The target is D-aminoacyl-tRNA deacylase from Actinomycetes.

Target sequence: MRAVVQRVSSASVTVDGTTVGAIDEPGLLVLVGVTHTDTPAEAARLAAKLWGLRILSGEKSCSDIGAPLLVVSQFTLYGDTRKGRRPTWQAAAPGPVAEPLVEAVCAELRGLGAHVETGVFGADMKVGLTNDGPITLVLEI

Starting binder, a nanobody (VHH), numbered sequentially along its chain: QVQLQESGGGLVQAGGSLRLSCAASGSIDSIIYMGWYRQAPGKQREFVAISDGESTYYAGSVKGRFTISRDNAKNTVYLQMNSLEPEDTAVYYCNVQTINRFYWGQGTQVTVSA

The predicted pose of the binder on its target:
């Protein structure tokens, strides 16, 4: 399971011009990609890591200050760019595998006490953010 | 944009067979997975089968009875449905996954009578 995590002062997701999820305070935007071998165990490990990640102001975590997370599915995190200029996608799990696991990340975070906002899985999403740092991390679980 | 055209639904007796097809047009180079979901009356839409052209994935309830295949030259996915049961009665939706979103067909009715 992969994530790209950005510290943000704000973030939002729009679908067809309508906001479907947003955070308007300091928090994390999290893009989540799923591979074929991922299980609920990977989702739980990612959620725990995100909740405790000390990249907010003053080296605080979301758990330290109750900061929100906006979690968005991202198929393309498993794009293979090692050969040629056209990515290949064989490592990226299909929707029937990926959707339940992205939902599991959100459920695990909420179970830890997080405020979790989301996009809409499989929708044509436009993601807006202000990266406040900038701070960006690539997580492999 | 991807447009989807489904065909091949209908009424069949239990134990019978049907073949669904779905042709994709438009931005077809972005297509990664093609497949099928279904929705019975009063139930949620459920996964049936999906393929990237190399690998195939099936719901447990249809494995061994249904076969997904793709004709890449025609950008068309097929669902061969054998040993049909009344529980297979549903609207069958063509599904396409591109790198960034899903596309859905309008659905085709499959009715399996006892």
């Amino acid at each position: 399971m992969r994530a790209v995590v950005q510290r943000v002062s704000s973030a939002s997701v729009t679908v067809d011009g309508t906001t479907v999820g947003a955070i308007d305070e300091p928090g994390l935007l999290v893009l989540v990609g799923v591979t074929h071998t991922d299980t609920p165990a990977e989702a739980a490990r990612l959620a725990a890591k995100l909740w405790g990640l000390r990249i907010l102001s003053g080296e605080k975590s979301c758990s330290d200050i109750g900061a929100p997370l906006l979690v968005v599915s991202q198929f393309t995190l498993y794009g293979d760019t090692r050969k040629g200029r056209r990515p290949t996608w064989q490592a990226a799990a299909p929707g029937p595998v990926a959707e339940p696991l992205v939902e599991a990340v959100c459920a695990e975070l909420r179970g830890l006490g997080a405020h979790v906002e989301t996009g809409v899985f499989g929708a044509d999403m436009k993601v807006g953010l202000t990266n406040d740092g900038p701070i960006t991390l690539v997580l492999e679980i | 944009q991807v447009q989807l055209q489904e065909s091949g639904g209908g009424l069949v007796q239990a134990g019978g067979s049907l073949r669904l097809s779905c042709a994709a047009s438009g931005s077809i180079d972005s297509i990664i997975y093609m497949g099928w979901y279904r929705q019975a009356p009063g139930k949620q839409r459920e996964f049936v089968a999906i393929s990237d052209g190399e690998s195939t994935y099936y719901a447990g309830s249809v494995k061994g009875r249904f076969t997904i295949s793709r004709d890449n030259a025609k950008n068309t996915v097929y669902l061969q449905m054998n040993s049909l049961e009344p529980e297979d009665t549903a609207v069958y939706y063509c599904n396409v996954q591109t790198i960034n979103r899903f596309y859905w067909g309008q659905g085709t009715q499959v009715t399996v009578s006892a």

All structures and binding effects described here are computed rather than measured.

## Variant 1: F102Y

Does F102Y make this nanobody a better binder? No, it is predicted to be a worse one. The binder's F102, in CDR3, rests against target G95, F121 and G122, and its backbone hydrogen-bonds to that of G122. Tyrosine keeps all of this, and binder Y57 gains contact with target P94, so the contacts do not explain why the added hydroxyl hurts. The starting design stays.

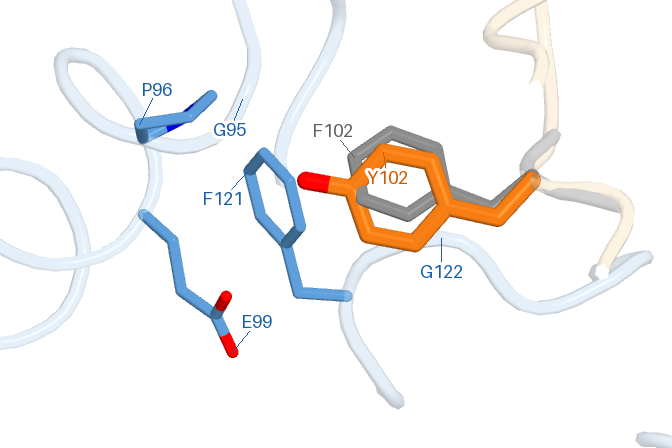
F102Y beside target G95, P96, E99, F121 and G122, with the old side chain gray, the new one orange and target residues blue. Here and below, any dashes link polar atoms that lie close in one sampled model; only those that persist from model to model count as bonds in the text.

## Variant 2: N100R

What would you expect from N100R? Expect roughly unchanged binding. The binder's N100, in CDR3, only grazes target A123 and D124, whereas the longer, positively charged arginine forms a salt bridge with D124. However, binder Q97 loses contact with target F75, and binder F102 with target G95, which may cancel the gain. The swap is not kept.

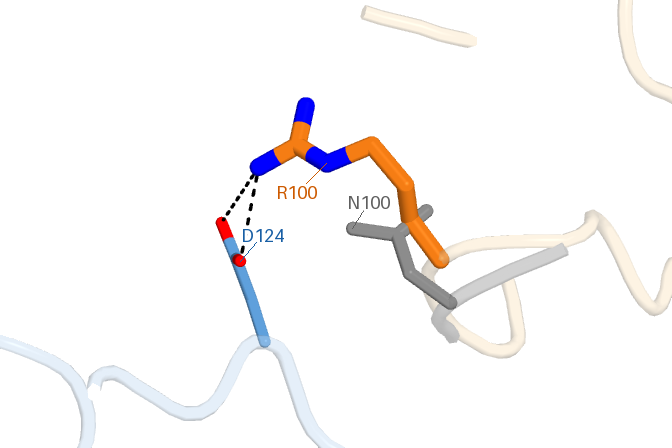
N100R beside target D124.

## Variant 3: Y57L and R101N

Is the variant with Y57L and R101N a stronger or weaker binder than the best design so far? Much weaker, by prediction. In the binder's CDR2, Y57 brushes target H36 and P94, and leucine makes similarly faint contact with P94, P96 and V97. In CDR3, asparagine keeps R101's contact with target D124 and adds a hydrogen bond to its backbone. Losing an aromatic ring, or a positive charge beside an aspartate, could be costly, but the two effects cannot be separated. Both swaps are dropped.

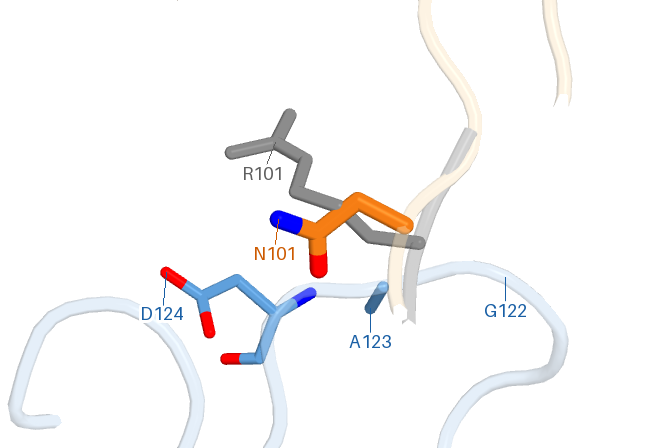
R101N beside target G122, A123 and D124.

## Variant 4: I32V

Does I32V disrupt the binder's association with the target? No, it is predicted to promote it. Valine is one carbon smaller than isoleucine, yet at this CDR1 position it still lies against the target's aromatic F75 and W89. Binder Y33 gains contact with target A93 and binder Y57 with target P94, while binder F102 loses target G95. The smaller side chain may let its neighbors settle closer. I32V is carried forward.

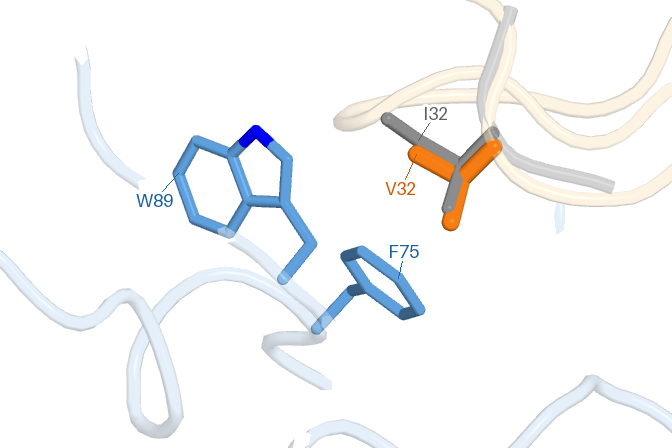
I32V beside target F75 and W89.

## Variant 5: D52N and N100R

Do D52N and N100R make this a weaker binder? No, a stronger one is predicted. The binder's D52, in CDR2, has no stable contact, while the neutral asparagine lightly meets target Q90. Binder R100 again replaces a faint contact with a salt bridge to target D124. Binder E54, Y57 and I99 also gain contacts with target Q90, V97 and F75, respectively. N100R alone made no difference before I32V, so the benefit may come from D52N or from the combination. Both swaps are kept.

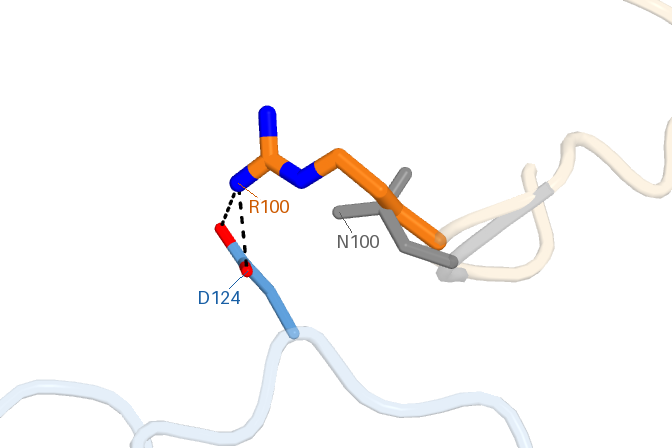
N100R, shown with target D124.

## Variant 6: S30L and Y33G

What do S30L and Y33G do to affinity? They lower the predicted affinity sharply. The binder's Y33, in CDR1, lies against target F75, A93 and P94 and hydrogen-bonds to the backbone of A92. Glycine, with no side chain, holds none of these. Binder position 30 goes from no stable contact to skimming target W89.

Elsewhere, binder D29, V32 and N52 pick up target R86, A92 and H36, respectively, while V32 loses target W89 and binder I99 loses target F75. The missing ring is the likelier cause, though it is not isolated here. Neither swap is kept.

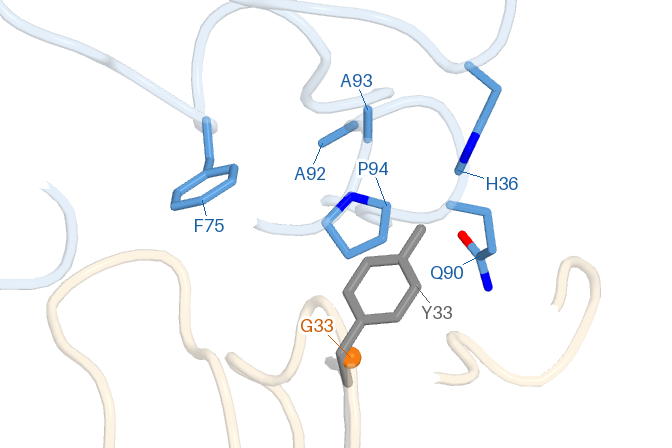
Y33G amid target H36, F75, Q90, A92, A93 and P94.

## Variant 7: V32I and Y33I

Do V32I and Y33I make a better binder? No, a far worse one is predicted. V32I restores the larger binder side chain that sat by target F75 and W89, and Y33I removes the neighboring ring and its hydroxyl. The binder can no longer be placed reliably on the target, so there are no new contacts to interpret. Both swaps are dropped.

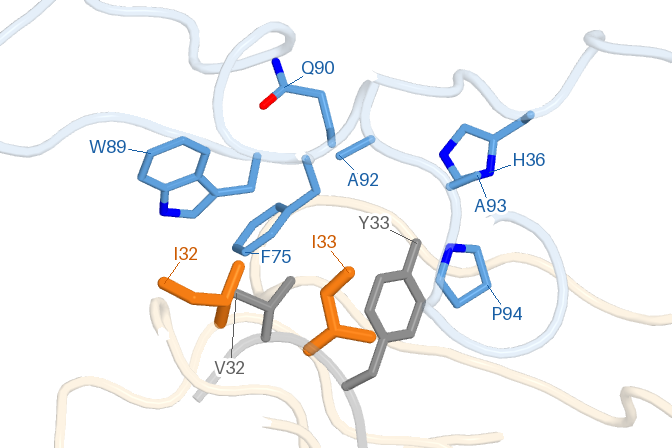
V32I and Y33I with target residues including F75, W89, A92, A93 and P94.

## Variant 8: Y33I

What would you expect from Y33I alone? Expect much weaker binding. Even with binder V32 retained, the modelled binding position is uncertain, so this swap is enough to cause a large drop. Isoleucine is hydrophobic, but it probably cannot replace a flat ring against target F75 and P94, and its side chain cannot hydrogen-bond to target A92. The binder keeps Y33.

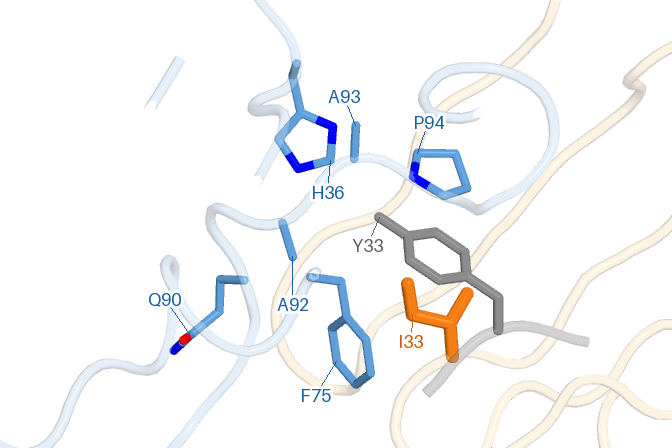
Y33I amid target H36, F75, Q90, A92, A93 and P94.

## Variant 9: N52S

Is the N52S variant stronger or weaker than the best design so far? Neither, as its predicted binding is about on par. The binder's N52 has only a glancing contact with target Q90, and serine has no lasting contact at all. This suggests that the amide itself matters little. If D52N helped earlier, it may have done so by removing a negative charge. N52 stays.

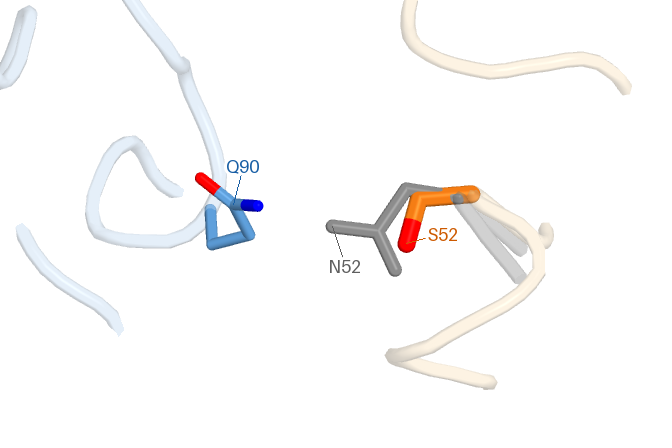
N52S beside target Q90.

## Variant 10: S30W and R101W

Do S30W and R101W disrupt association? Yes, the predicted disruption is severe. Neither serine nor tryptophan at binder position 30 holds a contact with the target. Binder W101 keeps arginine's contact with target D124 and adds A123, while binder E54 loses target Q90. As in the R101N variant, a positive charge beside D124 disappears, which may matter, but both swaps come with a second change. Neither tryptophan is kept.

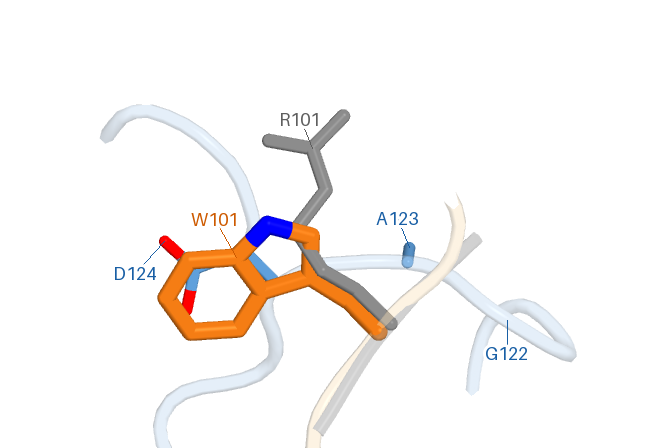
R101W beside target G122, A123 and D124.

## Variant 11: Y33L and F102Y

Do Y33L and F102Y make this a weaker binder? Yes, far weaker in the prediction. Leucine removes the binder ring that meets target F75, A93 and P94, and tyrosine adds a hydroxyl to the one by target F121 and G122. No dependable model of the complex emerges to show new contacts. F102Y was unfavorable alone, as was another aliphatic residue at position 33, so both swaps may contribute. Both are dropped.

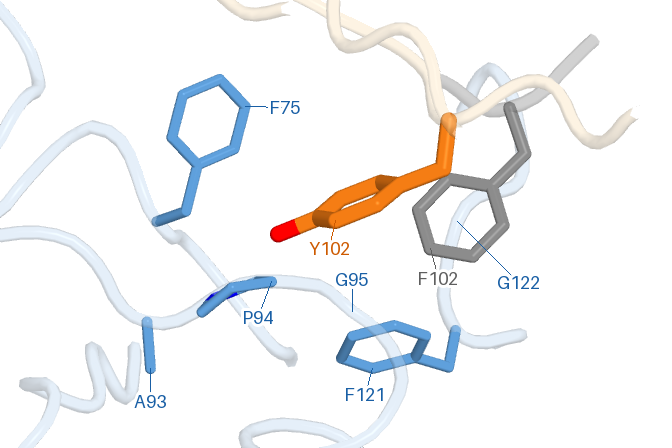
F102Y with target F75, A93, P94, G95, F121 and G122.

## Variant 12: S30Y and Y33R

What do S30Y and Y33R do to affinity? They greatly lower the computed affinity. The binder's S30 has no stable contact to lose, whereas Y33R puts a flexible, charged side chain where a ring met the target's largely nonpolar F75, A93 and P94. That mismatch is a plausible cause, but the binder's placement is too uncertain to check it. The best design so far is unchanged.

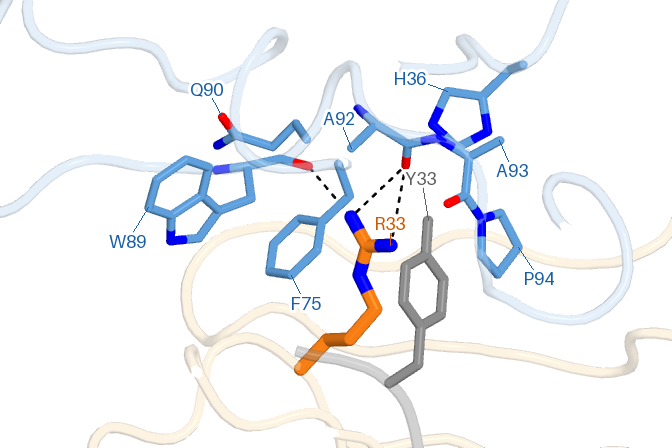
Y33R with target residues including F75, W89, A92, A93 and P94.

## Variant 13: I50L and I99L

Do I50L and I99L make a better binder? No, it is predicted to be much worse. In the binder's CDR2, I50 touches target P94 and P96, but leucine reaches only P96. In CDR3, leucine keeps I99's contacts with target F75 and W89 and adds T76. Binder Y57 also loses target V97. Moving a side-chain branch may loosen the fit along the target's prolines, although either swap could be responsible. Both isoleucines stay.

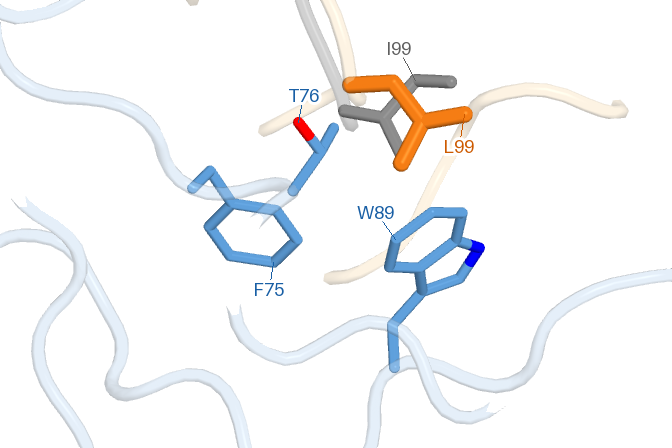
I99L beside target F75, T76 and W89.

## Variant 14: S55I

What would you expect from S55I? Expect stronger binding, probably. The binder's S55, in CDR2, scarcely reaches target H36, while isoleucine sits against it. A larger nonpolar side chain can cover more of a histidine ring, which seems to outweigh the lost contact between binder E54 and target Q90. S55I joins the best design so far.

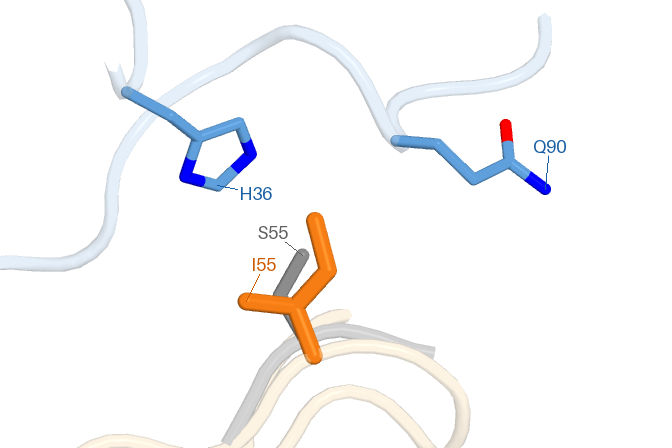
S55I beside target H36 and Q90.

## Variant 15: Y33N and I99L

Is the variant with Y33N and I99L stronger or weaker than the best design so far? It is predicted to be weaker. Binder N33 retains target P94 but gives up F75, A93 and the hydrogen bond to A92. Binder L99 touches target F75 and W89, as isoleucine does. Binder N52 gains a hydrogen bond to the backbone of target Q90, and binder E54 regains contact with Q90. The losses point toward position 33, without clearing I99L. Neither swap is kept.

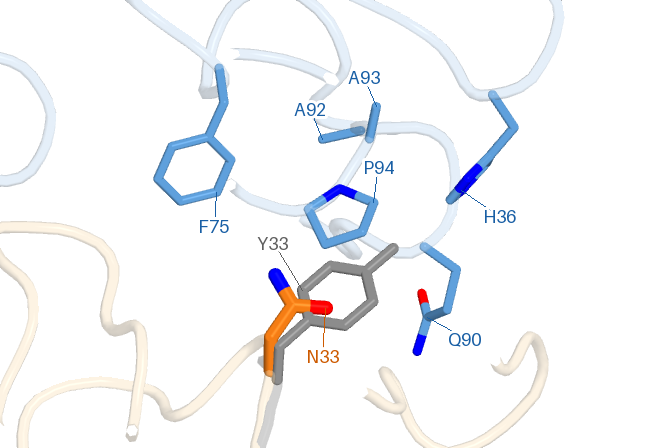
Y33N amid target H36, F75, Q90, A92, A93 and P94.

## Variant 16: Y33V

Does Y33V disrupt association? Yes, the modelled binding is far weaker. Of the tyrosine's partners on the target, valine retains only P94, and it is probably too short to span F75, A92 and A93 as well. Binder N52 and E54 again engage target Q90, apparently without making up the loss. The swap is dropped.

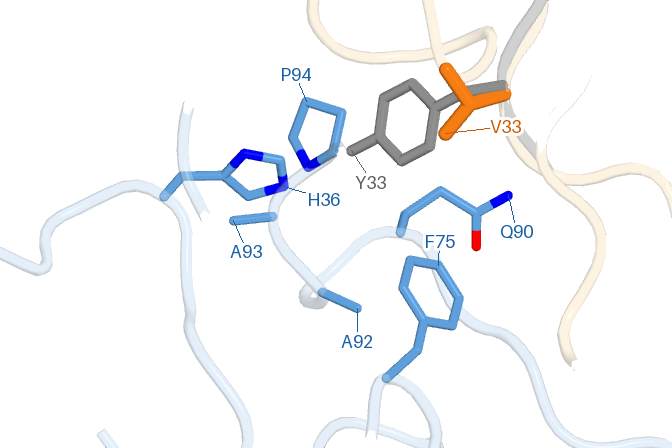
Y33V amid target H36, F75, Q90, A92, A93 and P94.

## The final design

The best design overall is variant 14, which carries I32V, D52N, S55I and N100R. It is predicted to bind far better than the starting design, and its interface is modelled with confidence.

Final sequence: QVQLQESGGGLVQAGGSLRLSCAASGSIDSIVYMGWYRQAPGKQREFVAISNGEITYYAGSVKGRFTISRDNAKNTVYLQMNSLEPEDTAVYYCNVQTIRRFYWGQGTQVTVSA

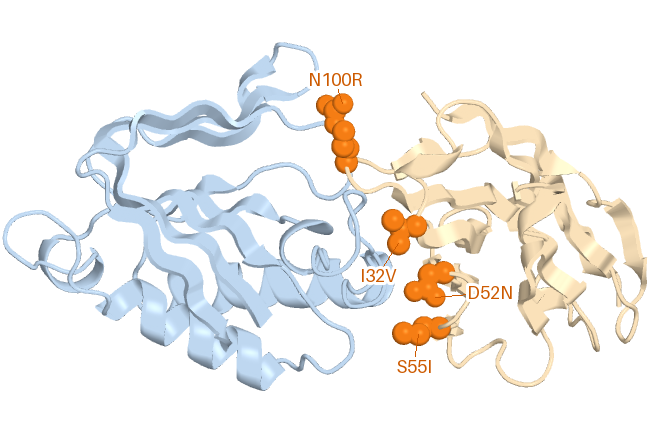
The whole final complex, with the target pale blue, the binder pale orange and the side chains that differ from the start as orange spheres.

## What this target wants

The predictions most clearly favor tyrosine at binder position 33, where it covers target F75, A93 and P94 and hydrogen-bonds to the backbone of A92. Target F75 and W89 are also met by branched nonpolar side chains: valine in preference to isoleucine at binder position 32, and isoleucine at 99. Binder F47, I50 and Y57 line the target's stretch from P94 to V97, and binder Q97 hydrogen-bonds to the backbone of target G95, though F47 and Q97 were never varied. Target H36 favors isoleucine over serine at binder position 55 and also hydrogen-bonds with binder Y57.

Near target D124, the favored design has arginines at binder positions 100 and 101, although neither is shown to help by itself. Phenylalanine at binder position 102 suits target G95, F121 and G122, and either asparagine or serine serves at binder position 52.

The predictions argue against replacing the binder's Y33 or adding a hydroxyl to its F102. On the less certain evidence of paired swaps, they also discourage removing the charge of binder R101 or changing both I50 and I99 to leucine.